The target is a DUF2283 domain-containing protein from Thermofilaceae: MFRSVYDVSSNSLKIVTLEGKEPVKTLKAGEDILIRVDEHGNVLEIEFRDPKKIISTLLKSYLEAPTV

The starting antibody Fv, numbered sequentially along each chain, is: VH: QVQLVQSGAEVKKPGSSVKVSCKASGGSISNHIISWVRQAPGQGLEWMGWISLLEDKENYAQKFQGRVIITADESSNTAYMELNSLKSEDTAVYYCAKHPSSNEGGILIIDKSRLDIWGQGTMVTVSS VL: DIVLTQTPLSLPVSLGDQASISCRSSQSLLDSSGYTFLHWYLQKPGQSPKLLIYKVSNRYSGVPDRFSGSGSGTDFTLKISRVEAEDLGVYFCSQNKVGNIFTFGAGTKLELK

Here is the predicted structure of the unmutated complex.
């Protein structure tokens, strides 16, 4: 299971996917997602900025999905 | 192409502070990491730290921790380096330099590996 | 901190000579992913430094192919196959293996005999 950390100072939720390496590149996907990678592109950390907005959007999509 | 233009030379007394500016053109400072590097007369290069507005992060060389403050202002597209408690050995040319940045398919990528574009340098002289 | 030792500190040449500059690291620069963040900069007289070679052997945009970089682990070399007047200046190696903290070699001054 990935480790998650909420950072109050930046209002961000960070998902640590691989420990023990230093990120070399940061990718910005849209306005709210930062992805930190090593030189090979292995994902080390995913940061969700303003996570309440993102979580609300995902939850709404899930709740509105057809019941199977 | 991003260009970096720095503020003019300064003469300071020991114990005072200096704040050097680095204005970017041809791109937003928010899309780049800016490092500060100094060079004492006749000597080599010394990395001081960097700022990433995108990541809301700064990093400082241990030697300068507690004396240097690196900031940036997106509205003026300018980075700043402030060095406090100046001593004569702080006499140097101070450079700002950017790290590589690219946009690939609408994804902004910033890269911490090297310094690809440098400002012209700012001479700071500390003398009594 | 990783110390980079450059030799020679001064390299007198004639135009057209082949030149070779060494950079030795106090510890291996090979990271766990197999990459080496060793770079070369040229500072011409009166100018700011400019990126020349990155990640050991990659020429930066606009750098002539007479410049080449090589090496691994702790030992790295910059070569100029045929020195031109515009190549004169001070060459610095740099690294940022640990925590993206940069250190520089002391520089090698390429100058005319």
């Amino acid at each position: 299971m990935f480790r998650s950390v909420y950072d109050v100072s930046s209002n961000s939720l960070k998902i640590v996917t691989l420990e023990g390496k230093e990120p070399v590149k940061t990718l910005k996907a849209g306005e709210d997602i930062l992805i930190r990678v090593d030189e090979h592109g292995n994902v080390l950390e995913i940061e969700f900025r303003d996570p309440k907005k993102i979580i609300s959007t995902l939850l709404k999509s899930y709740l509105e999905a057809p019941t199977v | 192409q991003v260009q970096l233009v720095q503020s003019g030379a300064e003469v300071k007394k020991p114990g005072s502070s200096v704040k050097v500016s680095c204005k970017a053109s041809g791109g937003s400072i928010s899309n780049h990491i800016i490092s500060w590097v100094r060079q004492a007369p006749g000597q080599g290069l010394e990395w001081m730290g960097w700022i990433s507005l995108l990541e809301d992060k700064e990093n400082y060389a241990q030697k300068f921790q507690g004396r240097v403050i690196i900031t940036a202002d997106e509205s003026s597209n300018t980075a700043y380096m402030e060095l406090n408690s100046l001593k004569s050995e702080d006499t140097a040319v101070y450079y700002c330099a950017k790290h590589p940045s690219s946009n690939e398919g609408g994804i902004l990528i910033i890269d911490k590996s090297r310094l690809d574009i440098w400002g012209q340098g700012t001479m700071v002289t500390v003398s009594s | 901190d990783i110390v980079l030792t450059q030799t020679p500190l001064s390299l007198p040449v004639s135009l057209g000579d082949q030149a070779s500059i060494s950079c030795r690291s106090s510890q291996s620069l090979l990271d766990s992913s197999g990459y080496t963040f060793l770079h070369w900069y040229l500072q011409k007289p009166g100018q700011s430094p400019k990126l020349l070679i990155y990640k050991v052997s990659n020429r930066y945009s606009g750098v002539p192919d007479r410049f080449s970089g090589s090496g691994s682990g702790t030992d790295f070399t910059l070569k100029i196959s045929r020195v031109e007047a515009e190549d004169l200046g001070v060459y610095f190696c740099s690294q940022n293996k640990v925590g993206n903290i940069f250190t520089f070699g002391a520089g090698t001054k390429l100058e005319l005999k």

Every structure and binding effect described here is a computational prediction rather than a measurement.

Would you keep the heavy I110L variant or drop it? Keep it; predicted binding improves, and it becomes the current lead. This CDR-H3 residue retains its backbone hydrogen bond with target T26 but stops packing against it. Heavy D111 escapes the like charge of target E39, while light S33 loses hydrogen bonds to target K21 and D38. These mixed changes leave the gain unexplained.

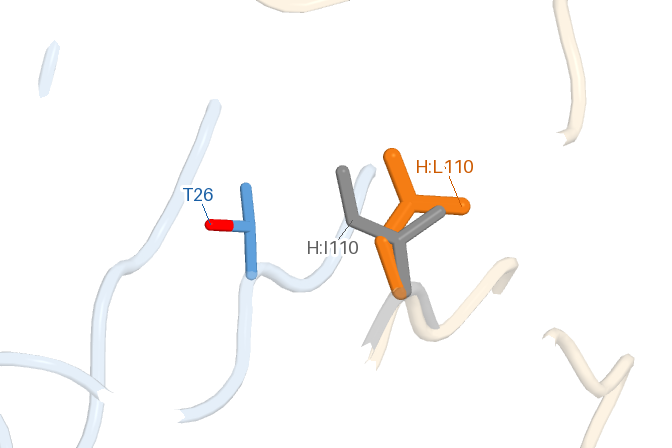
Heavy I110L beside target T26, with the old side chain gray, the new one orange and the target blue. Dashes in these pictures mark polar contacts in a single prediction; the description keeps to bonds found in a majority of the models.

Is a variant with heavy I107D, heavy L110R and light S32T going to bind worse? Yes, far worse in the prediction, with no reliable placement on the target. Heavy I107 packs against target L27, heavy L110 pairs with the target T26 backbone, and light S32 grazes target K21. Charging two hydrophobic positions may be costly, but no substitution can be blamed individually.

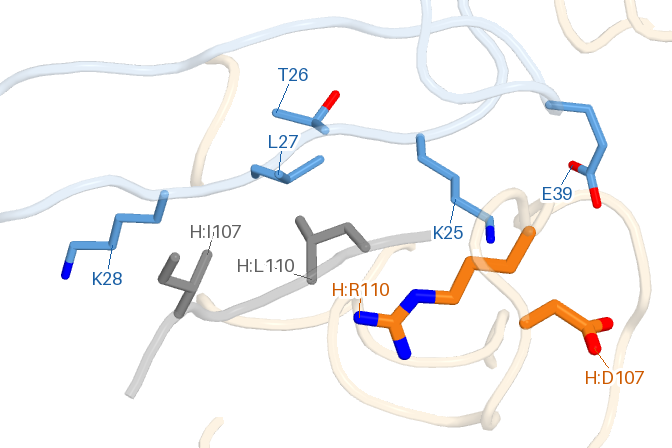
Heavy L110R and I107D near target K25 to K28 and E39, with the variant laid onto the earlier design's pose.

Do heavy K112R and light Y60F, V98E and G99N together reduce binding? No, they are predicted to increase it, and all four carry forward. Heavy R112 keeps the backbone bond with target V24 and adds packing on target P23 and V24, despite approaching the positive target R36. Light N99 now brushes target E22, while light positions 60 and 98 make no lasting contact. Arginine's broader surface plausibly helps, though its contribution is not isolated.

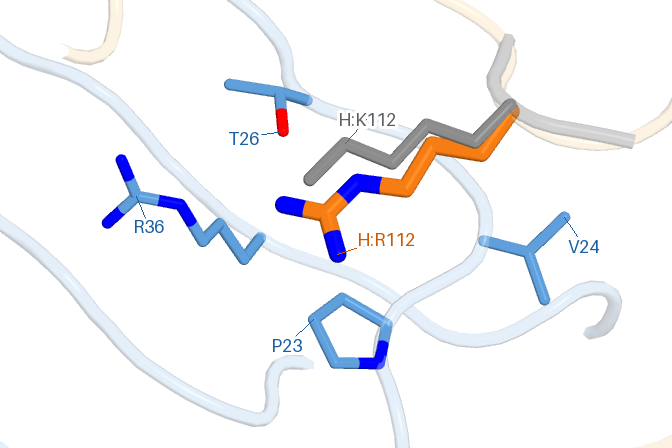
Heavy K112R with target P23, V24, T26 and R36.

After heavy S102I, light S33D and light F37Y, does the antibody bind more or less avidly? Far less avidly, the model suggests. In CDR-L1, position 33 loses its backbone hydrogen bond to target H40, and position 37 goes from packing on target V24 and E39 to skimming V24. Heavy position 102 has no steady contact either way. The loop's grip seems to loosen, but the responsible substitution is unclear.

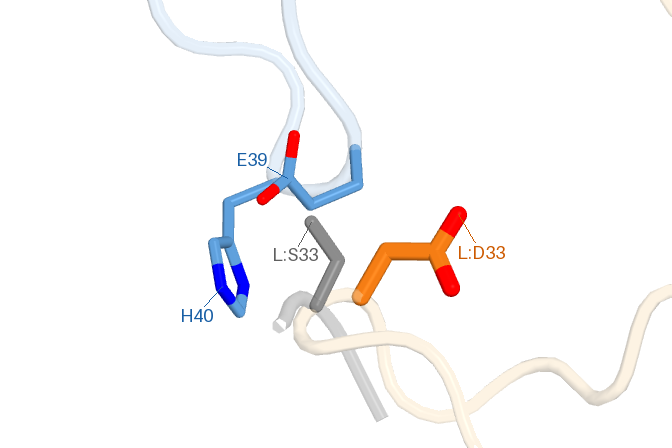
Light S33D near target E39 and H40, with the old binder laid onto the new pose.

Do heavy R112H, light S33N and light Y35L make the antibody bind better? No, it is predicted to bind far worse and has no dependable pose. In the current lead, heavy R112 lies against target P23 and V24, light S33 bonds to target H40, and light Y35 packs on target E39 and H40. Shortening the arginine and removing the aromatic ring may weaken two patches at once.

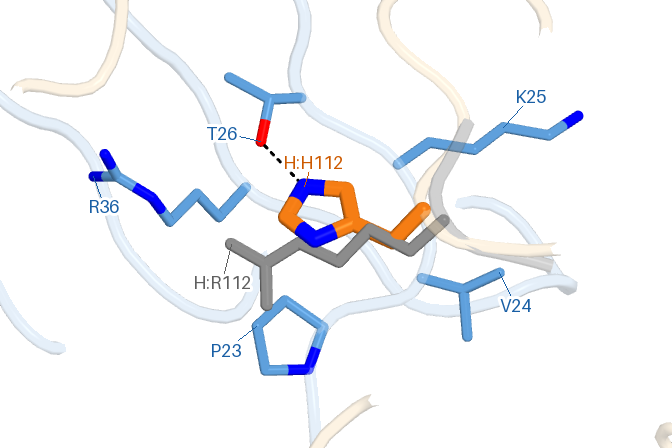
Heavy R112H with target P23 to T26 and R36.

How would you describe the impact of heavy L115I, light S33D and light F37Y? Positive, the prediction says, and this variant becomes the current lead. Light D33 preserves the backbone bond to target H40, light Y37 only grazes target V24 and E39, and heavy D111 again nears E39. The same light pair fared badly alongside heavy S102I, so the accompanying substitution appears to matter. Neither heavy 102 nor 115 steadily contacts the target, suggesting an indirect effect, perhaps on CDR-H3 shape.

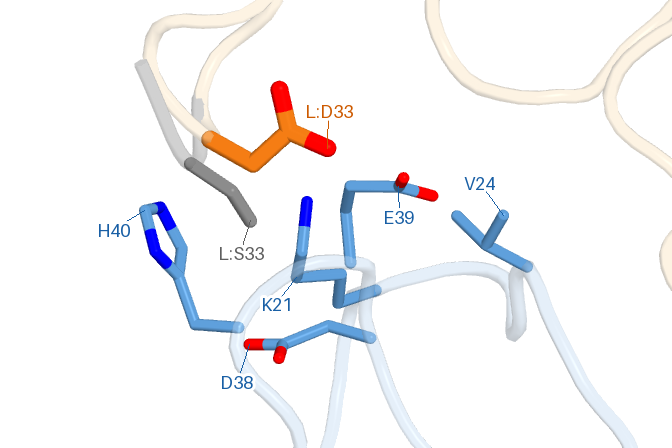
Light S33D with target K21, V24, D38, E39 and H40.

Would you keep or drop a variant with heavy E55N, heavy R112Y and light S32Q? Drop it; computed binding suffers badly, and no credible pose emerges. Heavy E55, in CDR-H2, forms a salt bridge with target R36 and hydrogen bonds with target T26 and R49. In the current lead, heavy R112 also bridges to target E22, while light S32 only skims target K21. Neutral replacements cannot sustain either salt bridge, a likely part of the loss.

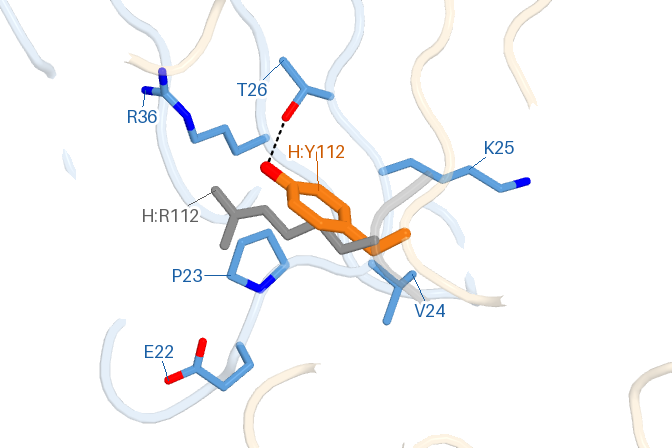
Heavy R112Y with target E22 to T26 and R36.

Is the light Y35H variant going to bind worse? Yes, worse as modelled. Tyrosine packs on target E39 and H40, whereas the smaller histidine reaches only E39. Light Y37 gains packing on target V24 and a hydrogen bond to E39, and heavy D111 moves clear of E39, but these do not compensate. Tyrosine's coverage of H40 probably matters.

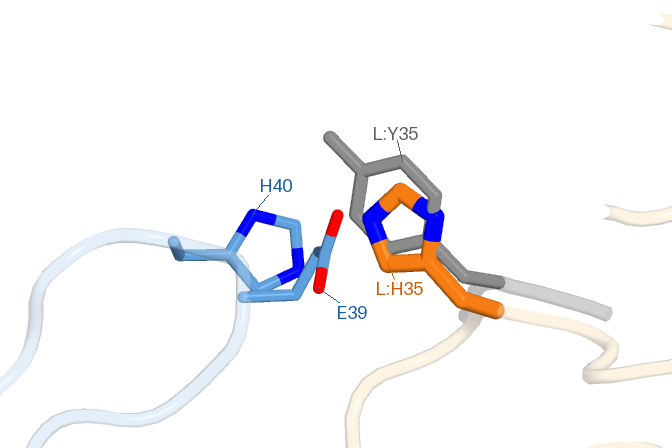
Light Y35H beside target E39 and H40.

Do heavy L110Y, heavy S113F and light Y35N reduce binding? Yes, sharply in the prediction, which finds no trustworthy arrangement. Heavy L110 pairs with the target T26 backbone and heavy S113 sits just at the edge of target V24, so two bulky rings could crowd this stretch. Asparagine also removes the light-chain ring that covers target E39 and H40. These possible causes cannot be separated.

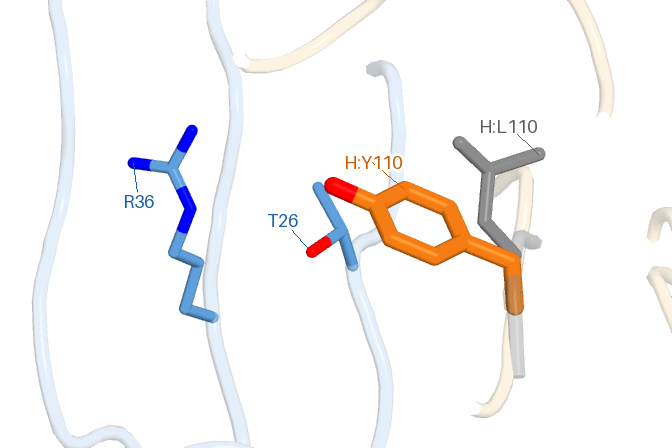
Heavy L110Y near target T26 and R36, with the variant laid onto the earlier design's pose.

After light N99K, does the antibody bind more or less avidly? Apparently neither; predicted binding is about the same, and the current lead stays. This CDR-L3 residue trades a hydrogen bond to the target P23 backbone for packing on target E22 and V24. Light Y37 engages target V24 and E39 more closely, while heavy R112 stops packing on P23. Gains and losses seem to cancel.

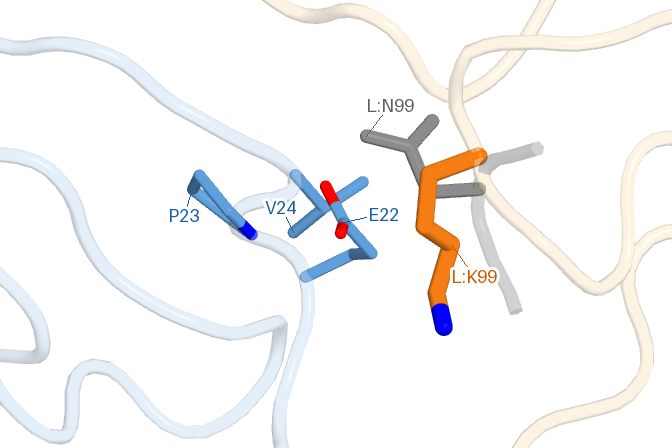
Light N99K with target E22, P23 and V24.

Does heavy D111I make the antibody bind better? No, it is expected to bind worse. Both side chains pack on target K25, and isoleucine removes the like-charge encounter with target E39. Heavy S113 and light Y37 even gain packing on target V24, as does light K55 on E39. The contacts do not explain the decline, though aspartate may suit the positive K25 better than a hydrocarbon does.

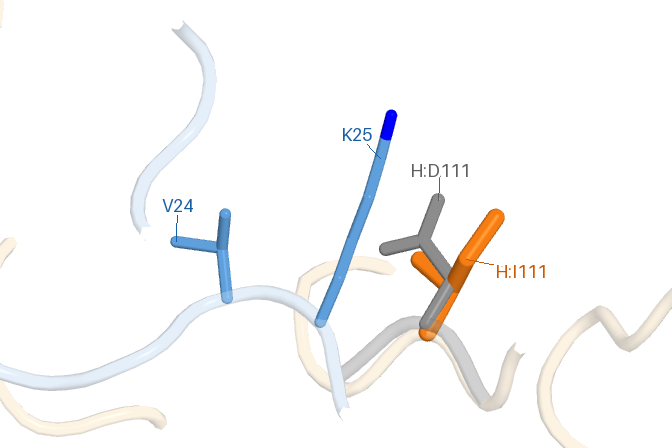
Heavy D111I with target V24 and K25.

What is the impact of heavy L108H, heavy I109V and light Y37G on binding? Negative, according to the model. Heavy H108 keeps the backbone bond with target K28 but loses leucine's packing there. The shorter heavy V109 only grazes target K25 to L27, where isoleucine packed against K25 and L27, and light G37 loses its faint contacts. Heavy L54 also leaves target L34, and light D33 packs on target H40 but nears the acidic D38. Thinner hydrophobic packing is a reasonable explanation.

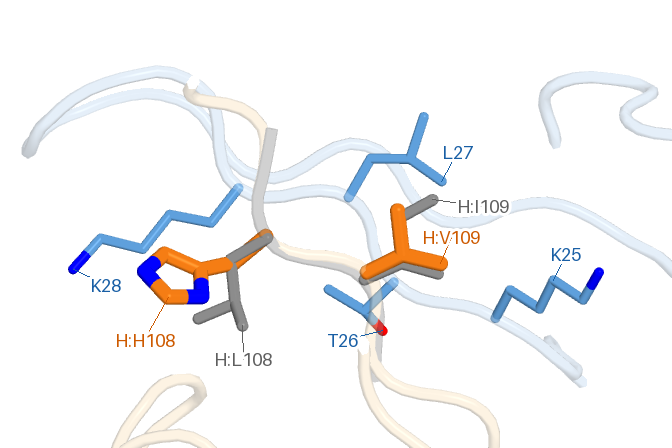
Heavy L108H and I109V along target K25 to K28.

Would you keep or drop a variant with heavy L54F, I109Y and S113N plus light Y35F? Drop it; predicted binding falls steeply, leaving no convincing pose. Heavy L54 fits against target K28 and L34, and heavy I109 against target K25 and L27, where aromatic rings may be too bulky. The variant also alters heavy S113 beside target V24 and removes the hydroxyl from light Y35, so blame remains uncertain.

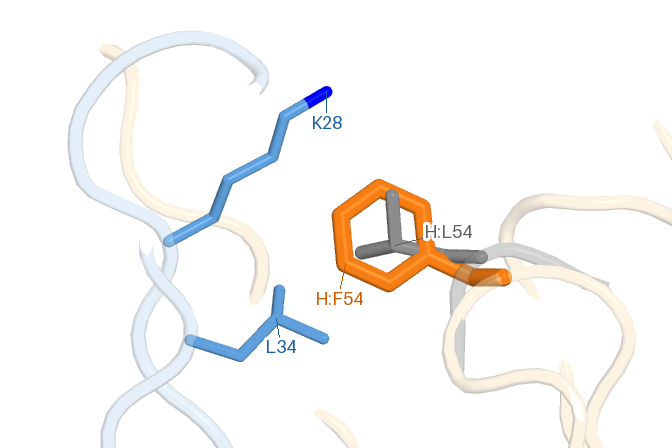
Heavy L54F beside target K28 and L34.

Is a variant with heavy I107P, light Y35W and light K55R going to bind worse? Yes, computed binding is worse. Light W35 keeps the packing on target E39 and H40 and adds a hydrogen bond to H40. Light R55, in CDR-L2, retains the salt bridge with E39 and adds packing. Heavy P107, however, only brushes target L27 and K28. Losing isoleucine's contact with L27, or constraining the loop with proline, may outweigh those additions.

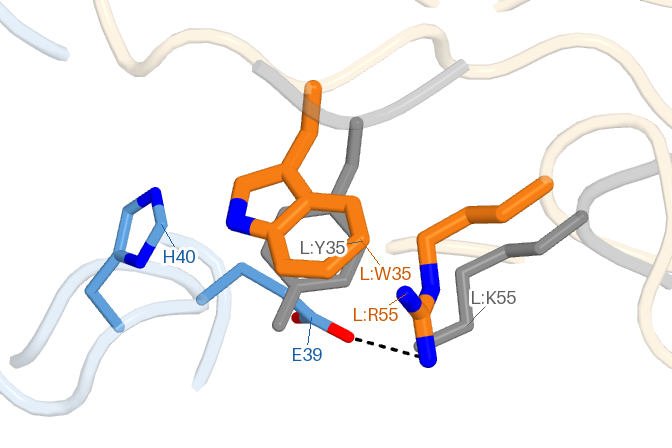
Light Y35W and K55R with target E39 and H40.

Do heavy R112K, light Y35D and light K55I reduce binding? Yes, by a large predicted margin. Heavy K112 retains the backbone bond with target V24 but loses the packing and the salt bridge to target E22. Light D35 gives up target H40 and places negative charge beside target E39, just as light I55 abandons the salt bridge to it. New packing by light D33 on target D38 and light Y37 on target V24 apparently cannot offset this charge mismatch.

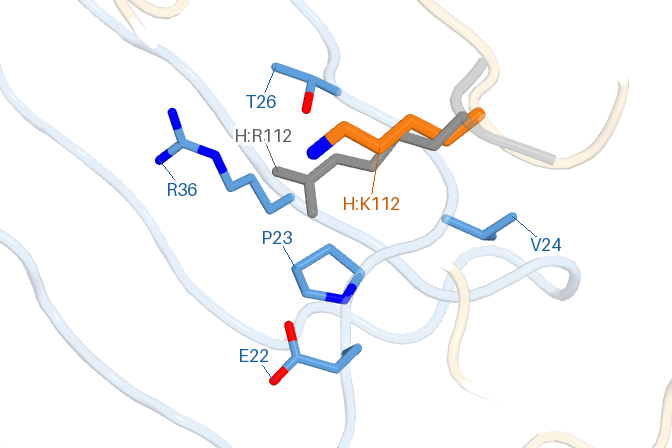
Heavy R112K with target E22, P23, V24, T26 and R36.

The best design overall carries heavy I110L, K112R and L115I with light S33D, F37Y, Y60F, V98E and G99N. It is predicted to bind far better than the start, with moderate confidence in its interface.

Its sequence is: VH: QVQLVQSGAEVKKPGSSVKVSCKASGGSISNHIISWVRQAPGQGLEWMGWISLLEDKENYAQKFQGRVIITADESSNTAYMELNSLKSEDTAVYYCAKHPSSNEGGILILDRSRIDIWGQGTMVTVSS VL: DIVLTQTPLSLPVSLGDQASISCRSSQSLLDSDGYTYLHWYLQKPGQSPKLLIYKVSNRFSGVPDRFSGSGSGTDFTLKISRVEAEDLGVYFCSQNKENNIFTFGAGTKLELK

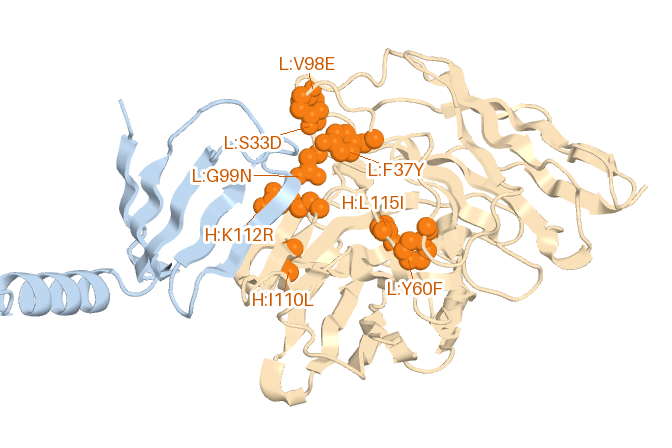
The whole final complex, with the target pale blue, the binder pale orange and side chains that differ from the start as orange spheres.

The predictions favor a CDR-H3 that pairs along the target strand, with backbone bonds from heavy 108, 110 and 112 to target K28, T26 and V24. Leucine or isoleucine suits heavy 107 to 110, and leucine at heavy 54 covers target K28 and L34. Aspartate is preferred to isoleucine at heavy 111, beside target K25.

Around this core, the favored design matches charges: heavy E55 with target R36, heavy R112 with target E22, light D31 with target K21 and light K55 with target E39. Tyrosine at light 35 spans target E39 and H40, the light 33 backbone bonds to H40, and light 99 accepts asparagine or lysine.

The predictions argue against histidine at light 35. More tentatively, since these substitutions came in groups, avoid charges, aromatic rings, proline or smaller side chains at heavy 107 to 110, broken salt bridges, and an acidic residue at light 35 facing target E39.